The target is a paired amphipathic helix protein from Medicago truncatula: MKPQKMKRIYANRPVVDYEYVARYVMKVKTRFQHAGHVYSSFLDILQMYRQKEKNLDEVIREVAILFQGHDDLIHEFANFLPLRG

The starting binder is a nanobody: QVQLQESGGGLVQAGGSLRLSCAASGSISSIDNLGWYRQAPGKLRELVAAIILLDRINYADSVKGRFTISRDNAKNTVYLQMNSLKAEDTAVYYCNALRFGPSGDKYYWGQGTQVTVSS

Structure prediction before any mutation:
């Protein structure tokens, strides 16, 4: 079984909209409310992507490492990945 | 911090096109979600189009295939290209920005631009 990290091709992806993003980010914040550096690191990774300092593959790897042991957060993050094609 | 100002609204005939612009006073590259909302008289404000995390784009069903959201980070500007306009697209259109932060989230709204589609 390969890691349950981000998958690039999805058959039954949920609707990923503005509300999905807000719920997901709140889930991450709450999950790590007593380890706030994890949440801050997540936000930093996203900012570095937006500033072109990290590419998508780097973001995927770093988020998977950051959320190690939290497979639901990793799987749900994969839903933001663009579909191939 | 970030101030947003919309432009490009006006009166247009059904079937026509308009391009809305949203100029930001600060860098939009740090913004997590960028979006266009609209509000018609007597109705709740609704999301029209958004660029969300990892550049994923989302559209309301009512505008898919007719509207296109885009951004130009060098110009700190977000665009909404509106084609095949219908009377039901008549509304005030608002630009929105959301930034997630460790101490809290920040929402920024423009003042709105009127789009009126005549039959």
């Amino acid at each position: 079984m390969k890691p349950q990290k981000m998958k690039r091709i999805y058959a039954n992806r949920p609707v990923v909209d503005y509300e999905y993003v807000a719920r997901y980010v709140m889930k991450v914040k709450t999950r790590f409310q007593h380890a706030g550096h994890v949440y801050s690191s997540f936000l930093d990774i996203l900012q570095m992507y937006r500033q072109k300092e990290k590419n998508l593959d780097e973001v995927i790897r770093e988020v998977a490492i950051l959320f190690q042991g939290h497979d639901d957060l990793i799987h749900e993050f994969a839903n933001f990945l663009p579909l191939r094609g | 911090q970030v101030q947003l100002q919309e432009s490009g609204g006006g009166l247009v005939q059904a079937g026509g096109s308009l391009r809305l612009s949203c100029a930001a006073s600060g860098s939009i590259s740090s913004i997590d979600n960028l979006g266009w909302y609209r509000q018609a008289p007597g109705k709740l404000r609704e999301l029209v189009a958004a660029i969300i995390l990892l550049d994923r784009i989302n559209y309301a069903d009512s505008v898919k295939g007719r509207f296109t959201i885009s951004r130009d980070n060098a110009k700190n500007t977000v665009y909404l290209q509106m084609n095949s306009l219908k009377a039901e697209d008549t509304a005030v259109y608002y630009c929105n920005a959301l930034r997630f932060g460790p101490s809290g989230d920040k929402y920024y709204w423009g003042q709105g631009t009127q789009v009126t589609v005549s039959s």

The site is mostly helical. Target V21, L46, Y49, L56, F77 and F80 offer hydrophobic surface to the nanobody's CDR2 loop, while Y18 and V25 meet CDR3. Polar Q47 faces CDR1, and a target loop contributes V16 and D17. Numbering runs sequentially along each chain, not by an antibody scheme. All structures and binding outcomes here are computed predictions, not measurements. Every mutation is in the binder, made on the current lead and compared with it.

We begin with N33->I in CDR1, where asparagine rests against target Y18. The mutation is expected to enhance affinity, and this design becomes the current lead. Isoleucine meets both Y18 and V21, although binder L98 leaves Y18. A nonpolar side chain probably suits this surface better than an amide does.

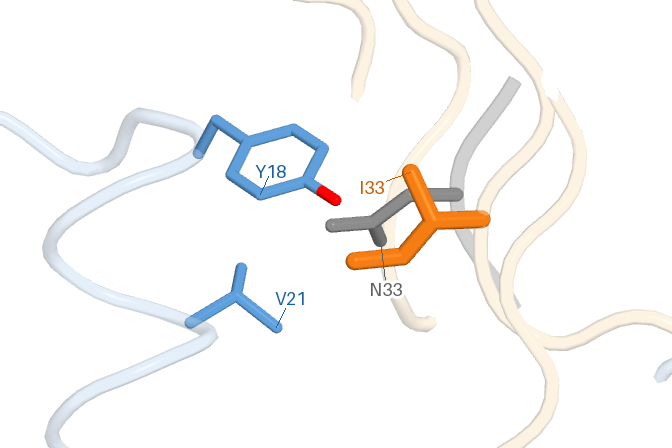
N33->I beside target Y18 and V21, with the old side chain gray, the new one orange and target residues blue. Each close-up shows one of several predicted models, with close polar atoms joined by dashes; the text goes by what most predictions agree on, which may be fewer bonds.

I33->V shortens the side chain now touching target Y18 and V21. This is predicted to be harmless, and I33 stays. Valine reaches only Y18, suggesting that hydrophobic contact with the ring matters more than reaching V21.

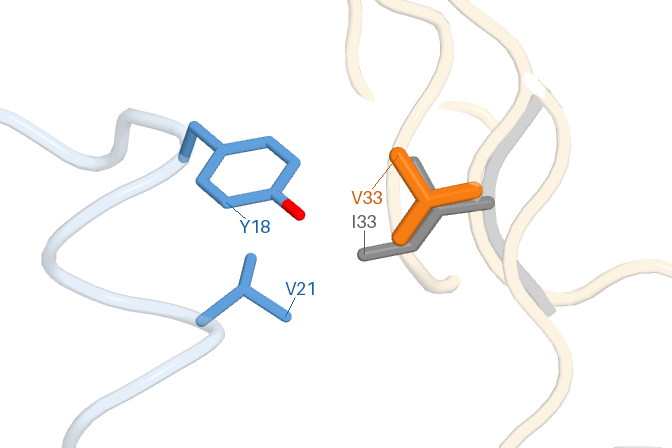
I33->V with target Y18 and V21.

In CDR3, Y107->Q replaces a tyrosine that just grazes target Y18. The design ranks about the same and is set aside. Glutamine makes equally faint contact, so the aromatic ring seems to contribute little.

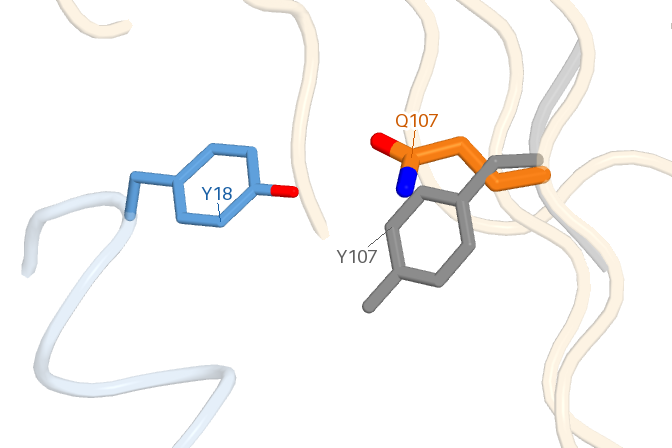
Y107->Q near target Y18.

Next come I52->V and N58->S in CDR2. I52 lies against target V16, D17 and V21, while N58 touches D17 and hydrogen-bonds to the Y18 backbone. Predicted affinity is essentially unchanged, and the current lead stands. Valine contacts Y18 and V21, and serine keeps D17 without the hydrogen bond.

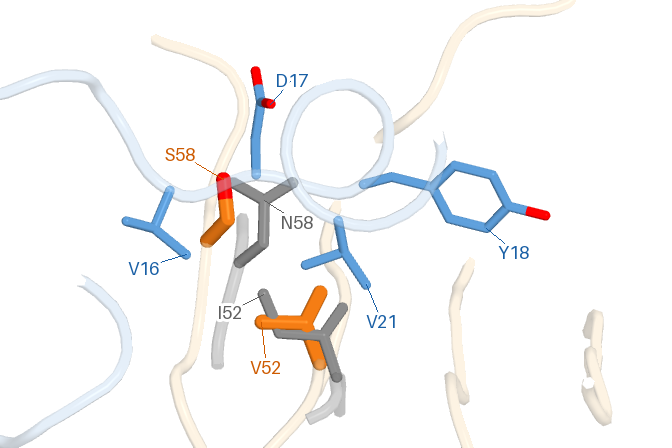
I52->V and N58->S with target V16, D17, Y18 and V21.

L53->K alters a leucine nestled among target V21, L46 and F80. It is computed to be strongly unfavorable, and the model cannot place this binder reliably. The likely cost is burying a charge among hydrocarbons that cannot replace its water.

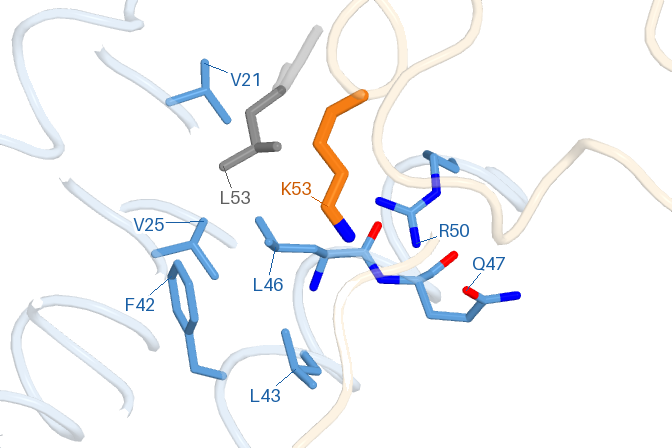
L53->K, overlaid on the earlier pose, among target residues including V21, L43 and L46.

S29->G comes with F100->S. S29 skims target Q47, R50 and Q51, whereas F100 sits against V21, V25 and L43. The pair ranks far worse, again with no dependable binding geometry. Losing the ring's hydrophobic contact is the natural suspect, but this design cannot separate the mutations.

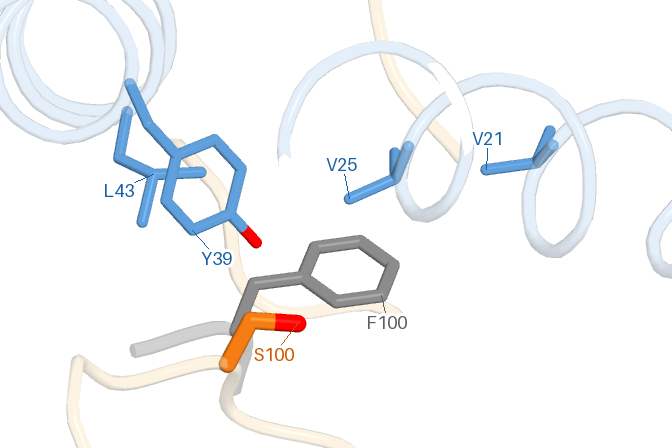
F100->S, overlaid on the earlier pose, with target V21, V25, Y39 and L43.

I52->G removes the side chain against target V16, D17 and V21, and P102->S replaces a proline touching L43. Together they are expected to reduce affinity. Serine hydrogen-bonds to target S40, but glycine makes no lasting contact, and binder N58 loses its bond to Y18. Lost packing or greater flexibility in either loop could be responsible.

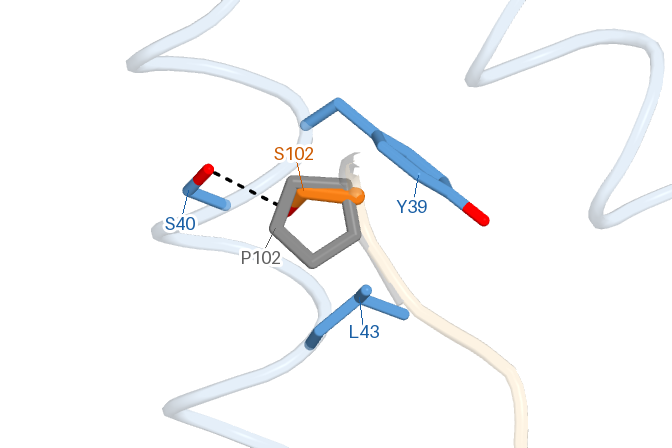
P102->S with target Y39, S40 and L43.

N58->S and Y107->Q now return as a pair, changing the asparagine that meets target D17 and the Y18 backbone, and the tyrosine at the edge of Y18. The combination is predicted to be helpful and becomes the current lead. S58 keeps both interactions, and Q107 drifts clear. Binder R56 gains a hydrogen bond to the target F80 backbone, while I33 and F100 leave V21. Neither mutation helped in its earlier setting, so a subtle repositioning may be at work.

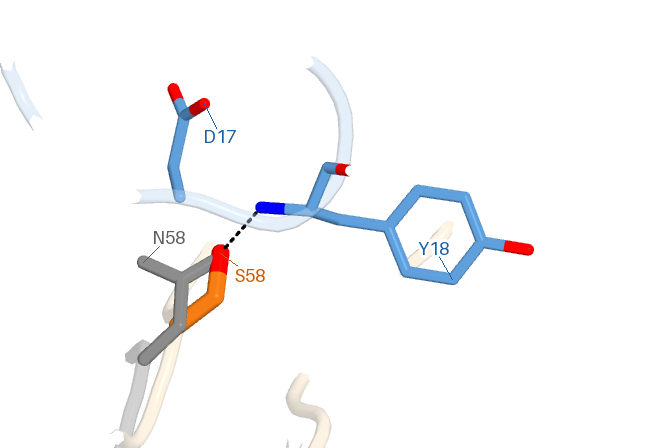
N58->S beside target D17 and Y18.

The next design combines L54->F with G104->T. L54 sits among target Y49, L56, F77 and F80, and G104 brushes K29. It ranks better, and both mutations carry forward. Phenylalanine additionally reaches target L46 and V59, while threonine makes no persistent contact. Binder S103 gains a backbone hydrogen bond to K29, although D55 loses its bond to Y49 and L53 leaves F80. Fuller occupation of the hydrophobic pocket is a plausible cause, but neither mutation is tested alone.

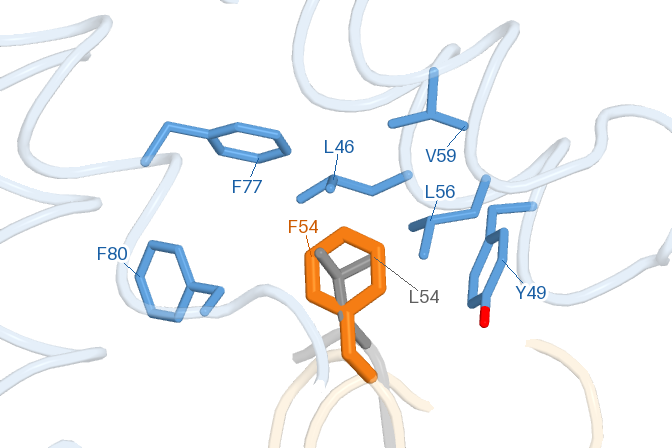
L54->F among target L46, Y49, L56, V59, F77 and F80.

In R99->K with S103->N, the arginine scarcely reaches target Q47, and the serine bonds to K29 through its backbone. The pair is computed to be neutral and is not kept. Both contacts persist, which makes sense because a backbone bond needs no particular side chain.

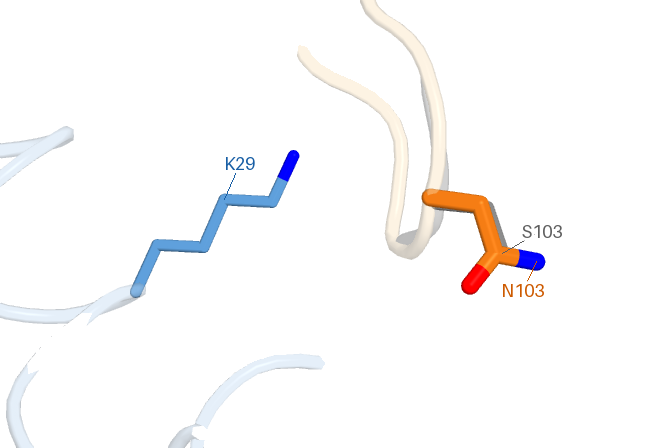
S103->N next to target K29.

D105->L replaces an aspartate in glancing contact with target Y39. This is predicted to be very harmful. Leucine finds target M26, and binder G101 bonds to Y39, but binder S30 and D32 lose their hydrogen bonds to Q47, and binder L47 leaves Y18. The new contact apparently shifts the nanobody at the expense of its grip elsewhere.

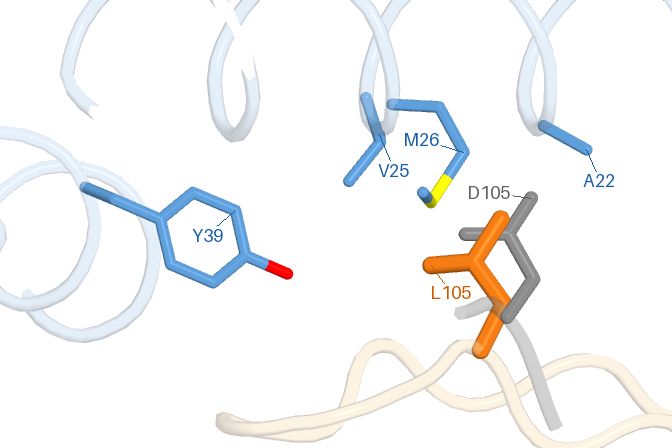
D105->L with target A22, V25, M26 and Y39, the old binder overlaid on the new pose.

S30->G changes a residue whose backbone bonds to target Q47, and P102->F enlarges one lightly touching K29, Y39, S40 and L43. The design ranks worse. Glycine preserves the bond, and phenylalanine lies against target G36, Y39 and S40. These contacts do not explain the decline, though both mutations could loosen their loops.

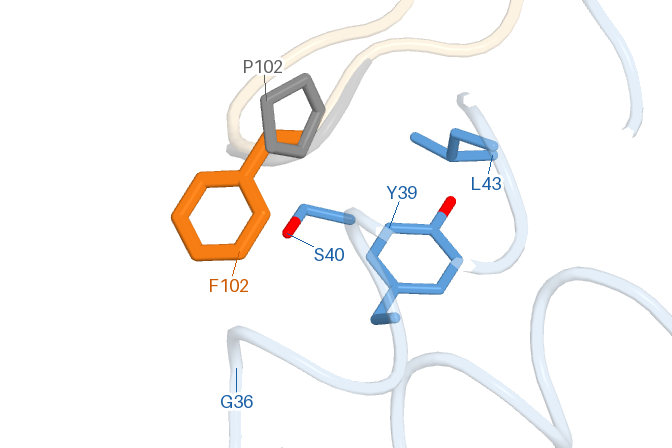
P102->F with target G36, Y39, S40 and L43.

R56->K is paired with D105->F. R56 leans on target V16 and hydrogen-bonds to the N79 and F80 backbones, while D105 skirts Y39. Affinity is expected to fall sharply. Lysine retains only V16, phenylalanine meets target V25 and M26, and binder S58 loses its bond to Y18. The lost bonds may matter, but the echo of D105->L also casts suspicion on a hydrophobic residue at 105.

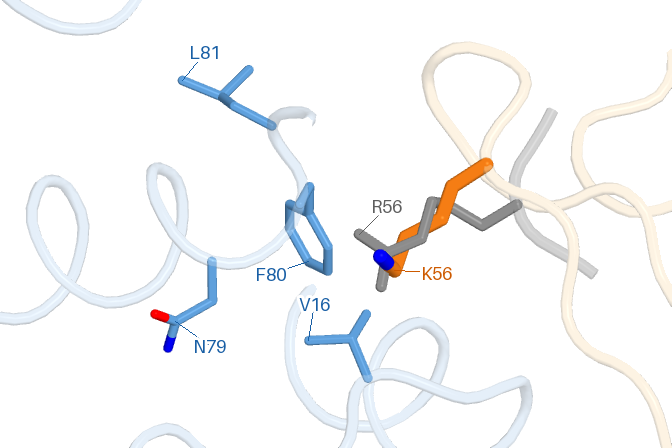
R56->K with target V16, N79, F80 and L81.

S30->W and R56->F put aromatic rings at the position bonded to target Q47 and the one bonded to N79 and F80. They are predicted to be harmless, and the current lead is unchanged. Tryptophan keeps the backbone bond and lies along Q47 and Q51, though binder I31 loses its bond to target R50. Phenylalanine contacts V16 and F80. New packing may offset the missing bonds, so arginine's bonds do not look indispensable.

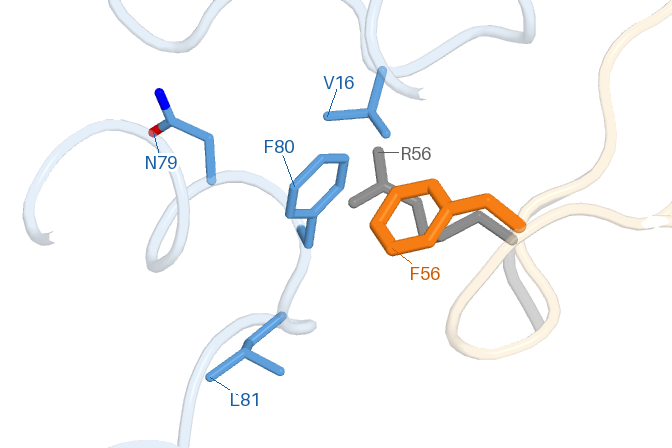
R56->F with target V16, N79, F80 and L81.

G101->S adds a small side chain where glycine hovers near target K29, Y39 and L43. The ranking hardly moves, and G101 stays. Serine remains peripheral, and binder P102 settles against target S40 and L43 without evident benefit.

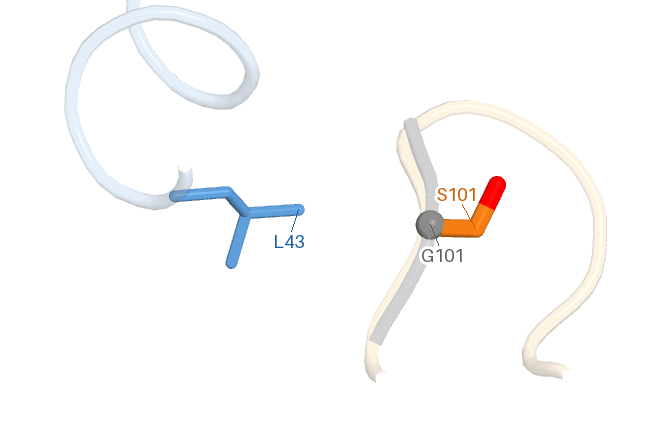
G101->S near target L43.

F100->Y adds a hydroxyl to the ring resting on target V25 and L43. The computed effect is negligible, so phenylalanine is retained. Tyrosine makes the same contacts, suggesting that the shared ring does the work.

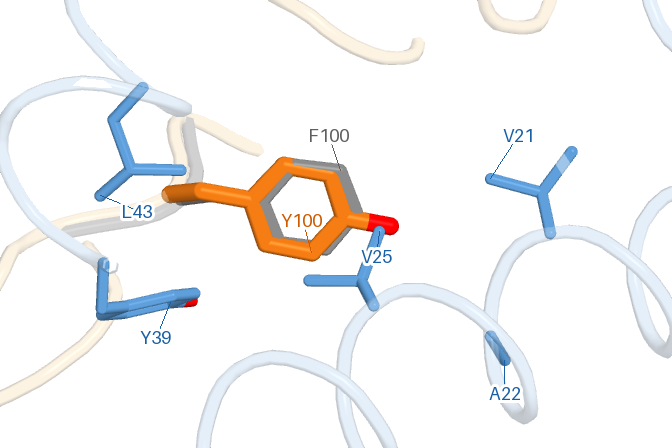
F100->Y with target V21, A22, V25, Y39 and L43.

S30->Y accompanies A50->L, changing the serine bonded to target Q47 and an alanine only just within reach of Y18. This is computed to be highly unfavorable. Tyrosine makes the contacts that tryptophan did. Leucine presses against Y18, while binder L47 and I52 lose that ring and I52 also leaves D17. Since a large residue at 30 was tolerated earlier, crowding at 50 is the likelier cause.

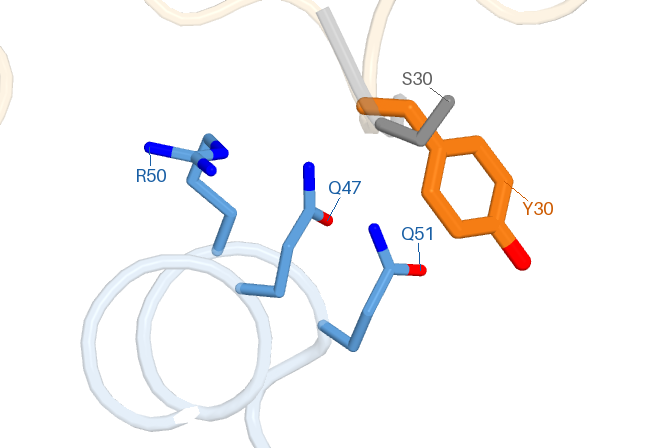
S30->Y with target Q47, R50 and Q51.

D32->Y and S58->L replace polar residues: D32 hydrogen-bonds to target Q47 and, through its backbone, R50, while S58 touches D17 and bonds to the Y18 backbone. The design ranks far worse. Tyrosine merely brushes R50, and leucine hardly reaches V16 and D17. Their hydrogen bonds vanish, as does binder S30's to Q47. Added packing around target Y18 and V21 apparently cannot compensate, though the blame cannot be divided between the mutations.

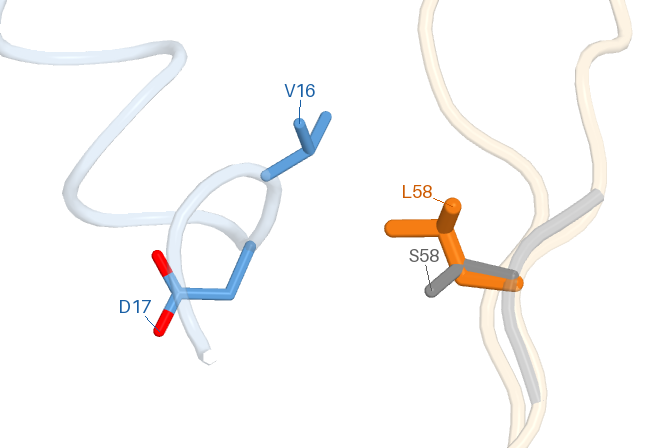
S58->L near target V16 and D17, the old binder overlaid on the new pose.

F100->G strips away the ring lying on target V25 and L43. It is expected to reduce affinity greatly, and no trustworthy pose emerges. With no accompanying mutation, this supports the earlier suspicion that the ring is an anchor, although glycine may also loosen the loop.

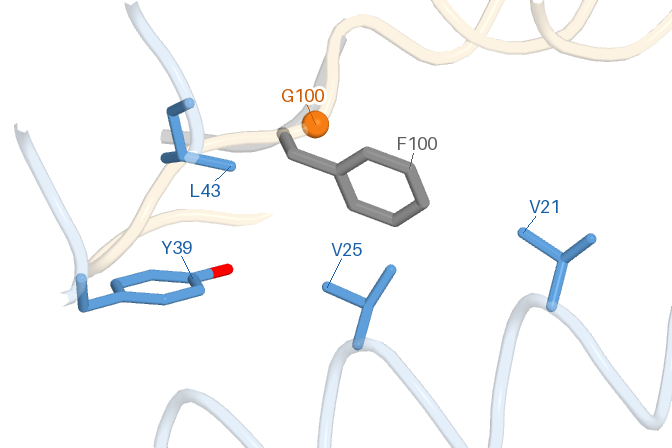
F100->G, overlaid on the earlier pose, with target V21, V25, Y39 and L43.

The best design overall carries N33->I, L54->F, N58->S, G104->T and Y107->Q. It ranks far better than the start and has a confidently modeled interface.

Its sequence is: QVQLQESGGGLVQAGGSLRLSCAASGSISSIDILGWYRQAPGKLRELVAAIILFDRISYADSVKGRFTISRDNAKNTVYLQMNSLKAEDTAVYYCNALRFGPSTDKQYWGQGTQVTVSS

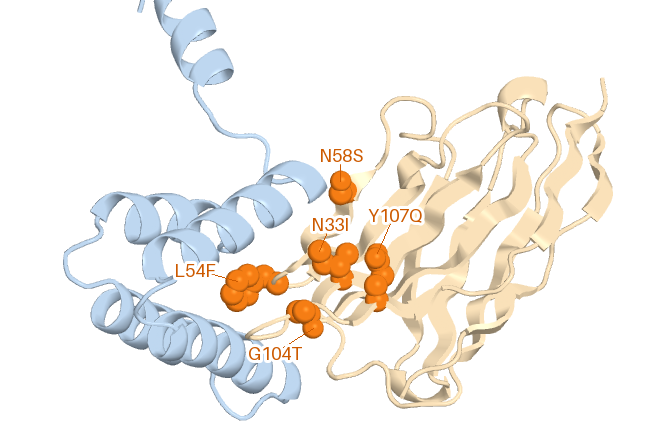
The final complex, with the target pale blue, the binder pale orange and side chains that differ from the start as orange spheres.

The predictions favor hydrophobic anchors with polar contacts around them. Binder position 53 wants a nonpolar side chain against target V21 and L46, and 100 an aromatic ring over V25 and L43. Isoleucine or valine suits 33, beside target Y18, and is also accommodated at 52. The best design fills the pocket lined by target Y49, L56, V59, F77 and F80 with phenylalanine at 54. Around these anchors, the modeled interface favors D32 and the CDR1 backbone bonding to target Q47 and R50, and a small polar residue at 58 by D17 and Y18. Binder positions 56, 99, 101, 103 and 107 tolerate some variation.

The predictions argue against a charge at 53, a small residue at 100 and a hydrophobic replacement for D105. Less certainly, because the mutations came in pairs, they discourage bulk at 32, 50 or 58, glycine at 52 and replacing P102. Extra contact is not always a predicted gain, particularly when it displaces interactions with target Y18 or Q47.